# Fitting a minibinder to a helical patch on a DUF4180 protein

A patch that mixes hydrocarbon with charge poses a chemical problem: a binder has to cover the nonpolar side chains without stranding the charged ones away from water or a partner. This site, on a DUF4180 domain-containing protein from Betaproteobacteria, sets leucine, valine, alanine and tyrosine among both acidic and basic residues. All structures and binding effects described here are computed, and none is measured.

The target sequence, possibly one domain of the protein: MQQTGLIECRAGVQRLEQALELVALCGEHDAPRLLLLEDALPADFFELSSRFAGEFIQKLVNYRIAVAGVFADGNAHGERFGEYLREARHGRQFRAFDEREAALTWLAAQH

The starting 94-residue minibinder: SISLGEPLIARFARILIREYKREIARGGEEIRISEENRGEVERLAEEIIRTASEEQIEELIEIFRFMLPGKVSEQLLELAEYLREVIRERDRRQ

In silico complex, binder last:
Amino acid sequence: MQQTGLIECRAGVQRLEQALELVALCGEHDAPRLLLLEDALPADFFELSSRFAGEFIQKLVNYRIAVAGVFADGNAHGERFGEYLREARHGRQFRAFDEREAALTWLAAQH
Amino acid sequence: SISLGEPLIARFARILIREYKREIARGGEEIRISEENRGEVERLAEEIIRTASEEQIEELIEIFRFMLPGKVSEQLLELAEYLREVIRERDRRQ
């Protein structure tokens, strides 16, 4: 964790219900800001037909957690996911970035 | 800006987590709802009983289950499980 009020998720997401674990963690640490690194995310996150990404992110956003995802190469996970990321680069509650520092800057400005 | 779409369960959870942390910080073993939040907590509980789905209350239970074990977190879990039973009874009568 680099800033007050922020949790960085670097690894370990395997199941959808772990979004609620992050909600609990964010609540316990007064961290309404979450940074998701792509290495933390399971294969299903990148397969849009699984609905994992949409449901996972929606649970976090429902609890008023600002979420930034860092994806170094937006095309690395296929064209459909690349399109999702291009739209997410303009998101208000969840936003995608290609660099960690840009994501942190955006998260710091939320509220 | 205020999120107009904040789910009832999420607002309830956030307030209770704040009260949990307050109690932990003062070393207590029994959750206390602050005077400033008591009315809102009661109002939200009544609305949850009236309108929440079983899925929404299961979400609350799961959040509290992820919190560290202890007397205060057990009380939050017991509250959520009680609400689940009230909702199940409501749904059986509809």

The binder meets the site with its N-terminal loop, helix 1, helix 3 and the loop after helix 3. Each step mutates the baseline, meaning the best design so far, and only mutations that improve on it are carried forward.

## The N-terminal loop and helix 1

Step 1 changes Glu6 to Ile in the binder's N-terminal loop and Arg14 to Ile in helix 1. The predicted result is a large loss of binding. Glu6 normally forms a salt bridge with target Arg64, while Arg14 puts a like charge near that residue. The pair removes an attraction along with a possible repulsion, and their effects cannot be separated.

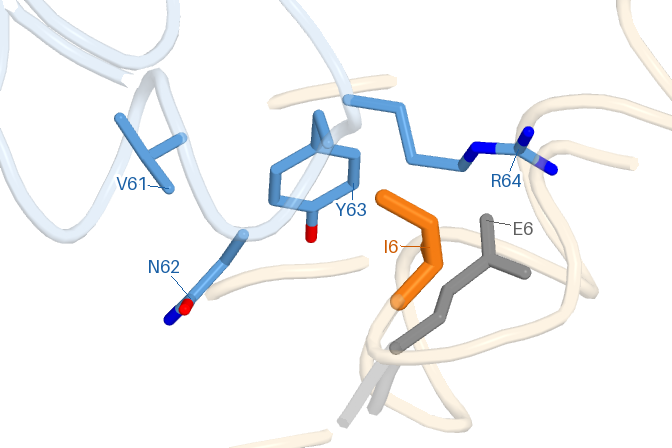
Glu6 to Ile, overlaid on the baseline pose near target Asn62, Tyr63 and Arg64, with the old side chain gray, the new one orange and target residues blue. Throughout, dashed lines are the polar contacts of just the one model drawn; the text follows the consensus of the predictions, so the two can differ.

Step 2 changes Lys21 to Tyr in helix 1, and modelled binding is much weaker than the baseline's. Lysine forms a salt bridge with target Asp30, hydrogen bonds to the backbone of target Gly27 and lies against target Glu28. The variant cannot be placed reliably, but a neutral ring presumably cannot replace that charge pairing.

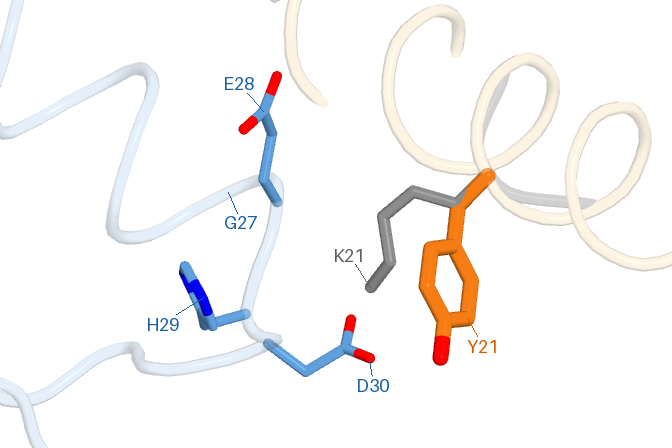
Lys21 to Tyr, overlaid near target Gly27, Glu28 and Asp30.

Step 3 combines Ser3 to Thr with Ala10 to Val, leaving the predicted hold far looser. Ser3, in the loop, only grazes target Arg64, whereas Ala10, in helix 1, rests on target Tyr63. A branched valine may crowd that ring, though either mutation could be responsible.

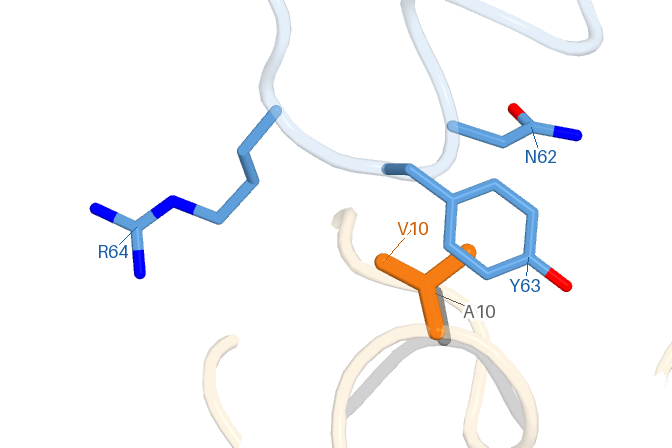
Ala10 to Val, overlaid near target Asn62, Tyr63 and Arg64.

Step 4 changes Arg14 to Gln, and the computed verdict is a loss. Removing a positive charge near target Arg64 looks helpful on paper, so the starting contacts do not explain this result. Arginine's long side chain may offer packing that outweighs the repulsion.

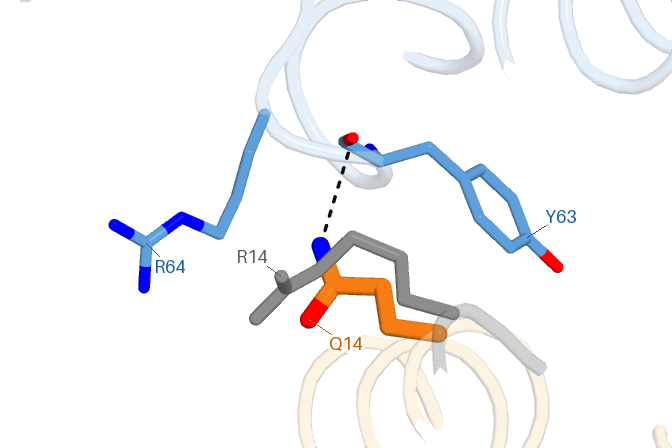
Arg14 to Gln beside target Tyr63 and Arg64.

## The two loops and their neighboring helices

Step 5 changes Met67 to Glu in the loop after helix 3. With it in place, binding is expected to be much weaker. Methionine lies against target Glu28, so the mutation probably brings two negative charges together where a neutral side chain fits.

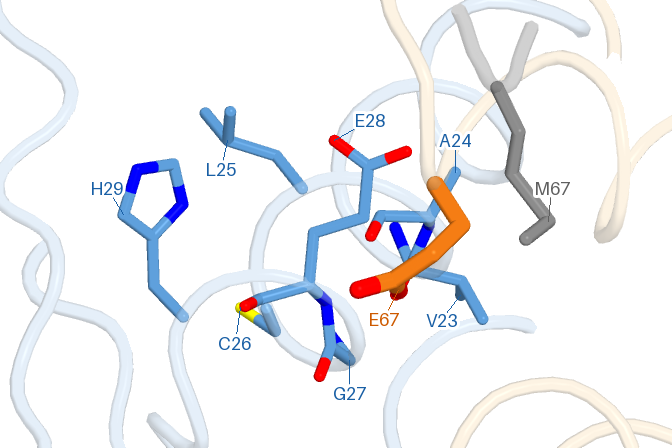
Met67 to Glu, overlaid near target Ala24, Gly27 and Glu28.

Step 6, Pro7 to Ser in the N-terminal loop, greatly loosens the modelled hold. Proline touches target Asn62, and its ring restricts the binder's backbone. Serine may give up both the contact and the stiffness that positions the loop.

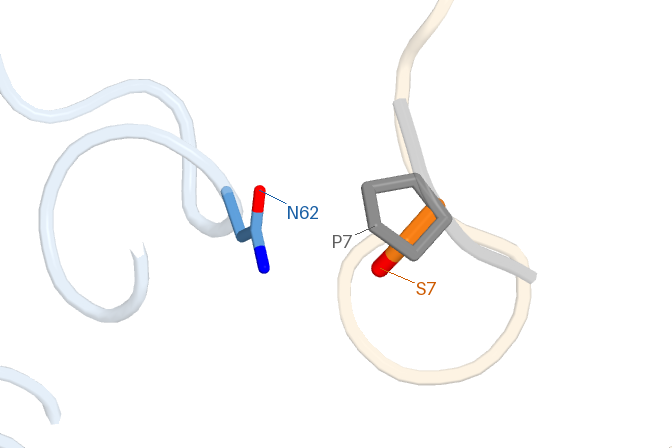
Pro7 to Ser, overlaid near target Asn62.

Step 7 pairs Arg14 to Trp with Met67 to Tyr, and the prediction is a heavy loss. The original side chains, near target Arg64 and Glu28 respectively, are both flexible. Broad, rigid rings may be harder to accommodate, but there is no dependable model to show whether either one clashes.

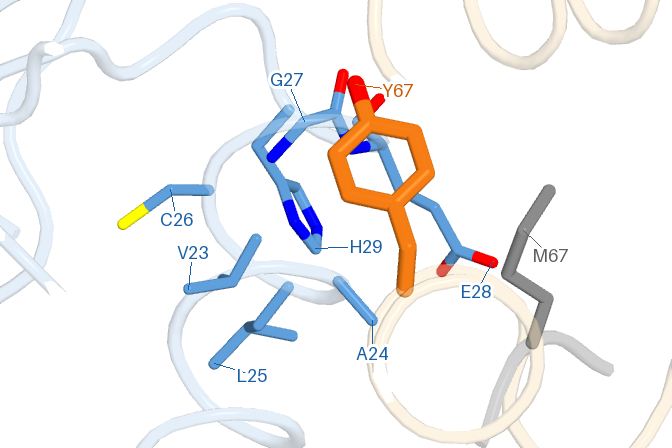
Met67 to Tyr, overlaid near target Ala24, Gly27 and Glu28.

Step 8 changes Glu6 to Ala and, in helix 3, Phe66 to Glu. Predicted binding falls far below the baseline's. Alanine cannot keep the salt bridge to target Arg64, and glutamate replaces a ring that covers target Leu20 and Glu21. The missing charge pair could be to blame, as could the new acid beside a leucine and another acid.

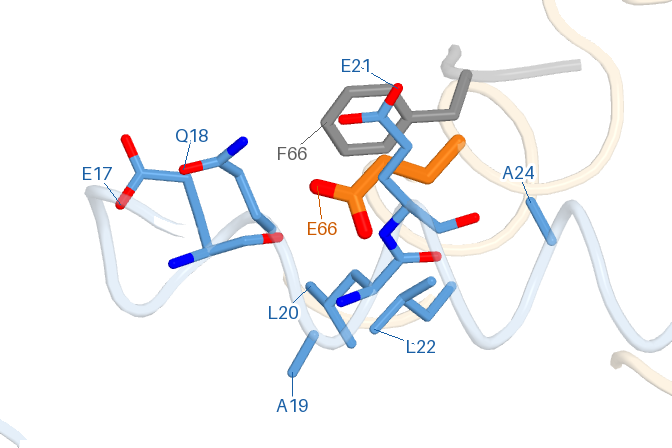
Phe66 to Glu, overlaid near target Glu17, Leu20 and Glu21.

Step 9 joins Glu6 to Gln with Lys21 to Tyr and leaves the computed hold looser. Both mutations neutralize salt-bridge partners, those of target Arg64 and Asp30. The loss is milder than with Lys21 to Tyr alone, but neither variant has a trustworthy bound structure, so the difference goes unexplained.

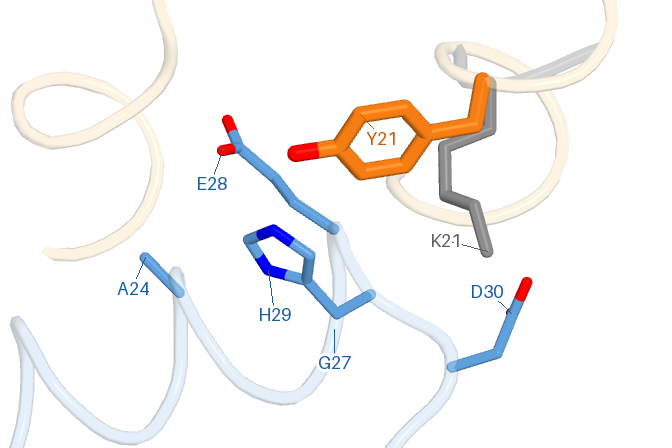
Lys21 to Tyr, overlaid near target Ala24, Gly27, Glu28 and Asp30.

## The binding faces of helices 1 and 3

Step 10 changes Ala10 to Met, for a large predicted loss. This time position 10 changes alone. Alanine's methyl group already reaches target Tyr63, which suggests that a longer side chain has nowhere to go without pushing helix 1 away.

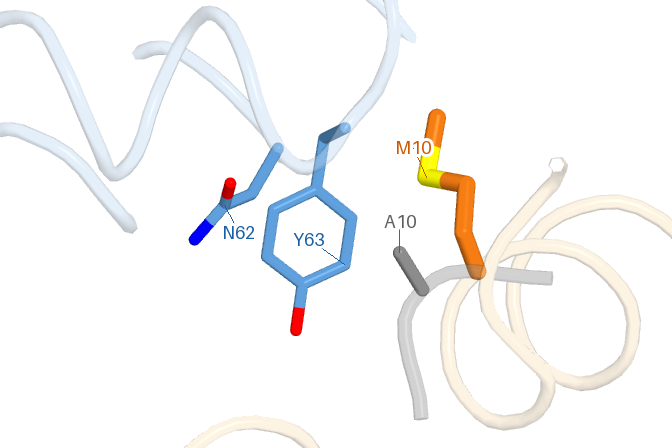
Ala10 to Met beside target Asn62 and Tyr63.

Step 11 changes the binder's Ile63 to Leu in helix 3, and modelled binding is much weaker. Isoleucine nestles among target Leu20, Val23, Ala24 and Tyr63, the nonpolar center of the site. Leucine has the same atoms but branches one carbon farther out, so this spot appears to select for shape as well as hydrophobicity.

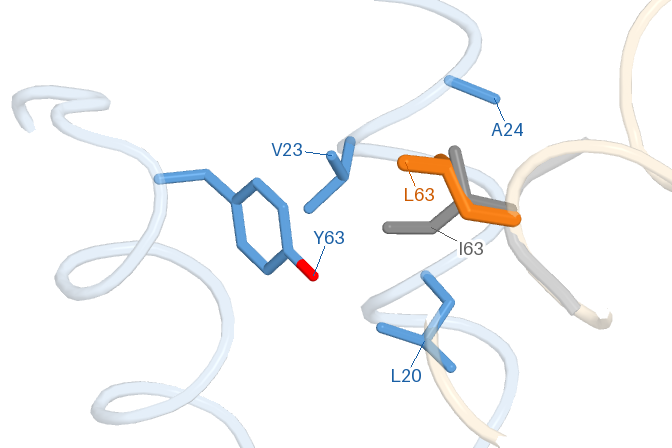
Binder Ile63 to Leu, overlaid near target Leu20, Val23, Ala24 and Tyr63.

Step 12, Lys21 to Glu, leaves the expected hold far looser. A carboxylate cannot donate lysine's hydrogen bond to the backbone of target Gly27. It also faces target Glu28 and Asp30 with their own charge, probably turning attraction into repulsion.

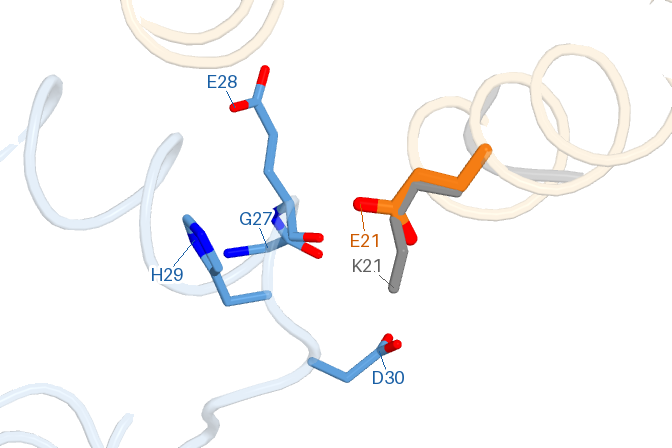
Lys21 to Glu, overlaid near target Gly27, Glu28 and Asp30.

Step 13 changes Lys21 to Arg, and the prediction is a large gain in binding. Arginine keeps the hydrogen bond to target Gly27, the contact with target Glu28 and the salt bridge with target Asp30, and it now also lies against that aspartate. Its flat guanidinium group plausibly fits this acidic edge more fully, while supplying the positive charge that tyrosine and glutamate lack. This variant becomes the baseline.

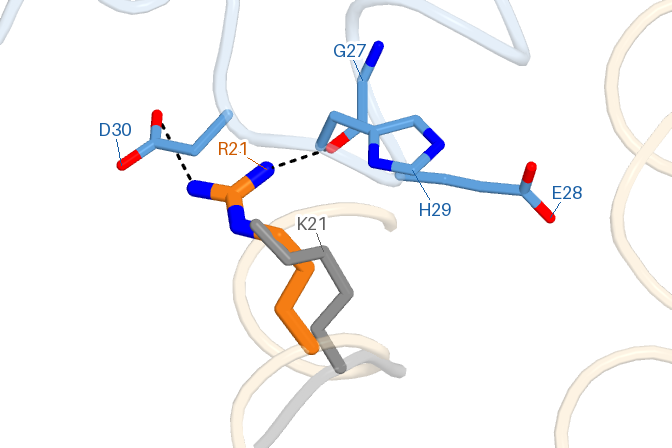
Lys21 to Arg beside target Gly27, Glu28 and Asp30.

Step 14 changes Ala10 to His, and computed binding is far weaker than for the new baseline. An imidazole ring replaces the methyl group against target Tyr63. Like the methionine and valine variants, this one points to a shortage of room.

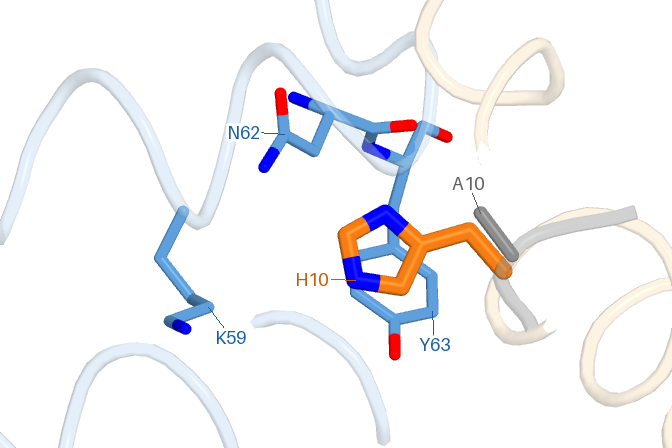
Ala10 to His, overlaid near target Lys59, Asn62 and Tyr63.

Step 15 changes the binder's Tyr20 to Phe and Ile63 to Tyr, sharply loosening the predicted hold. Tyr20, in helix 1, only brushes target Glu28 and here loses its hydroxyl. Ile63 gives way to a bulky ring at the nonpolar center. Step 11 makes the latter the likelier cause, although neither mutation is tested alone.

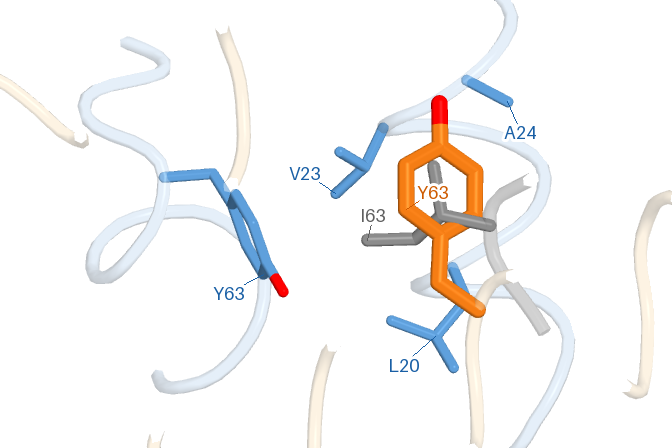
Binder Ile63 to Tyr beside target Leu20, Val23, Ala24 and Tyr63.

## Around the nonpolar center

Step 16 changes Phe66 to Leu in helix 3 and Leu68 to Tyr in the following loop. The modelled outcome is a gain. Leu66 covers target Leu20 and Glu21 as phenylalanine does, and position 68 keeps its backbone hydrogen bond to target Glu28. Elsewhere, binder Tyr20 gains a hydrogen bond to that same glutamate, hinting at a small settling of the interface. Neither mutation can be credited alone, and both join Arg21 in the baseline.

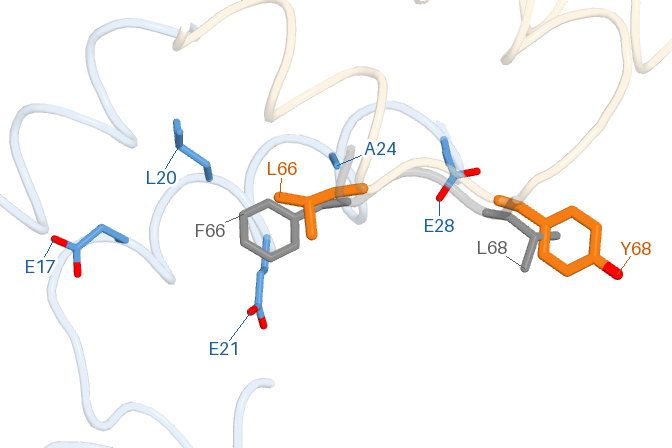
Phe66 to Leu and Leu68 to Tyr beside target Leu20, Glu21 and Glu28.

Step 17 changes Ser3 to Trp, and predicted binding is about the same as the baseline's. Tryptophan rests against target Arg64, which serine scarcely reaches. The extra contact seems to add little, perhaps because it lies so near the end of the chain, and Ser3 stays.

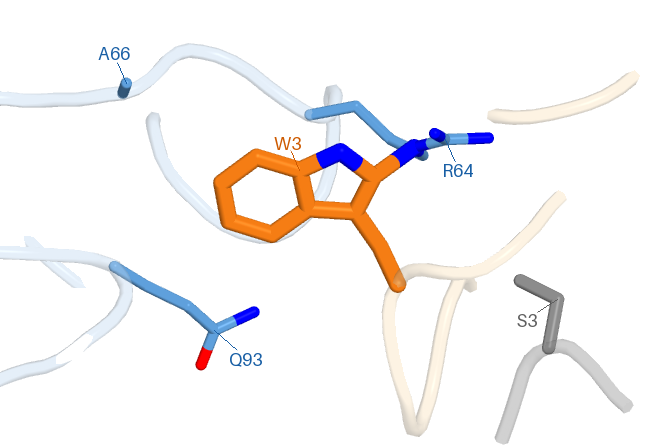
Ser3 to Trp near target Arg64, Ala66 and Gln93, with the old binder overlaid on the new pose.

Step 18 combines Glu6 to Tyr with Ile17 to Glu and leaves the computed hold much looser. Tyrosine forfeits the salt bridge to target Arg64. Ile17, in helix 1, lies over target Gly27, so a glutamate there would bring negative charge toward the acidic edge. Either change could account for the loss.

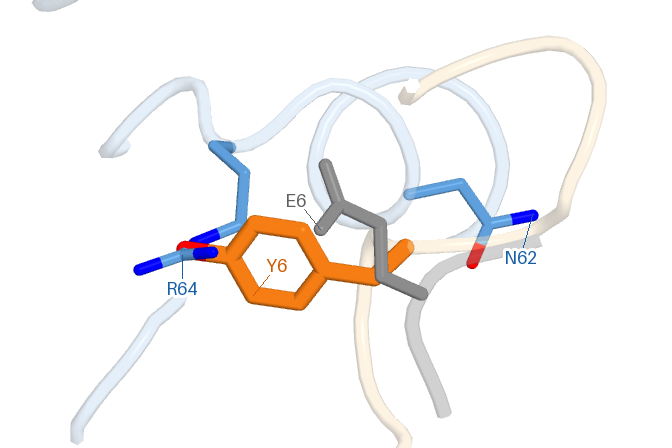
Glu6 to Tyr, overlaid near target Asn62 and Arg64.

Step 19 changes Pro7 to Ile and Leu66 to Arg, and the prediction is a large loss. The pair removes the proline against target Asn62 and puts a charge over target Leu20. Arginine could in principle pair with target Glu21, but the variant's placement is too uncertain to tell. Step 6 suggests that losing proline may be damaging enough by itself.

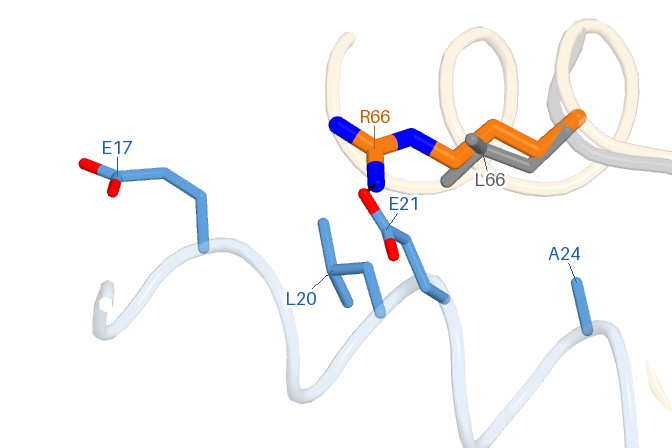
Leu66 to Arg beside target Glu17, Leu20 and Glu21.

## The whole interface

The best design carries Lys21 to Arg, Phe66 to Leu and Leu68 to Tyr. It is predicted to bind far better than the starting design, and its interface is modelled with confidence.

Its sequence: SISLGEPLIARFARILIREYRREIARGGEEIRISEENRGEVERLAEEIIRTASEEQIEELIEIFRLMYPGKVSEQLLELAEYLREVIRERDRRQ

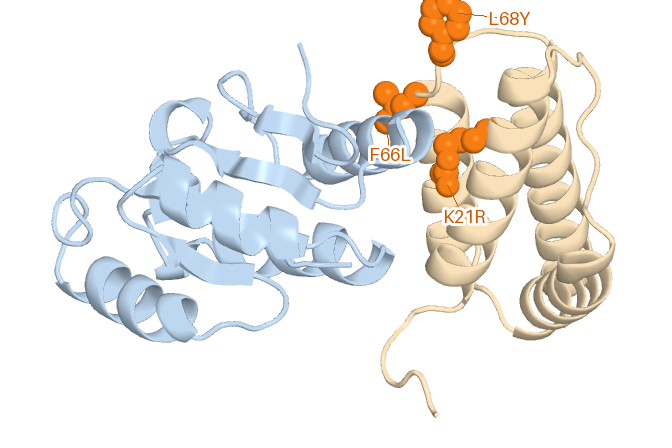
The final complex, with the target pale blue, the binder pale orange and the mutated side chains Arg21, Leu66 and Tyr68 as orange spheres.

At the center, the predictions favor a closely fitted nonpolar surface: binder Ile63 against target Leu20, Val23, Ala24 and Tyr63, a small Ala10 against that tyrosine, and hydrophobic residues at binder positions 17 and 66. Binder Glu59 and Glu62 also touch target Leu20, and Glu59 bonds to target Lys59 and Tyr63, but neither position is tested.

At the acidic edge, they favor arginine at binder position 21, reaching target Asp30 and the backbone of target Gly27. Binder Tyr20, Met67 and the backbone of Tyr68 meet target Glu28, with the evidence for Tyr68 tied to Leu66. At the basic edge, they favor keeping binder Pro7 and Arg14, which in the final model lies against target Tyr63 and Arg64 despite its charge. An acid at binder position 6 appears to suit target Arg64, though it is only ever changed alongside another residue.

The changes to avoid, by these predictions, are added bulk at binder position 10, a different shape at 63, a neutral ring at 21, negative charge at 21 or 67, and the loss of Pro7 or Arg14.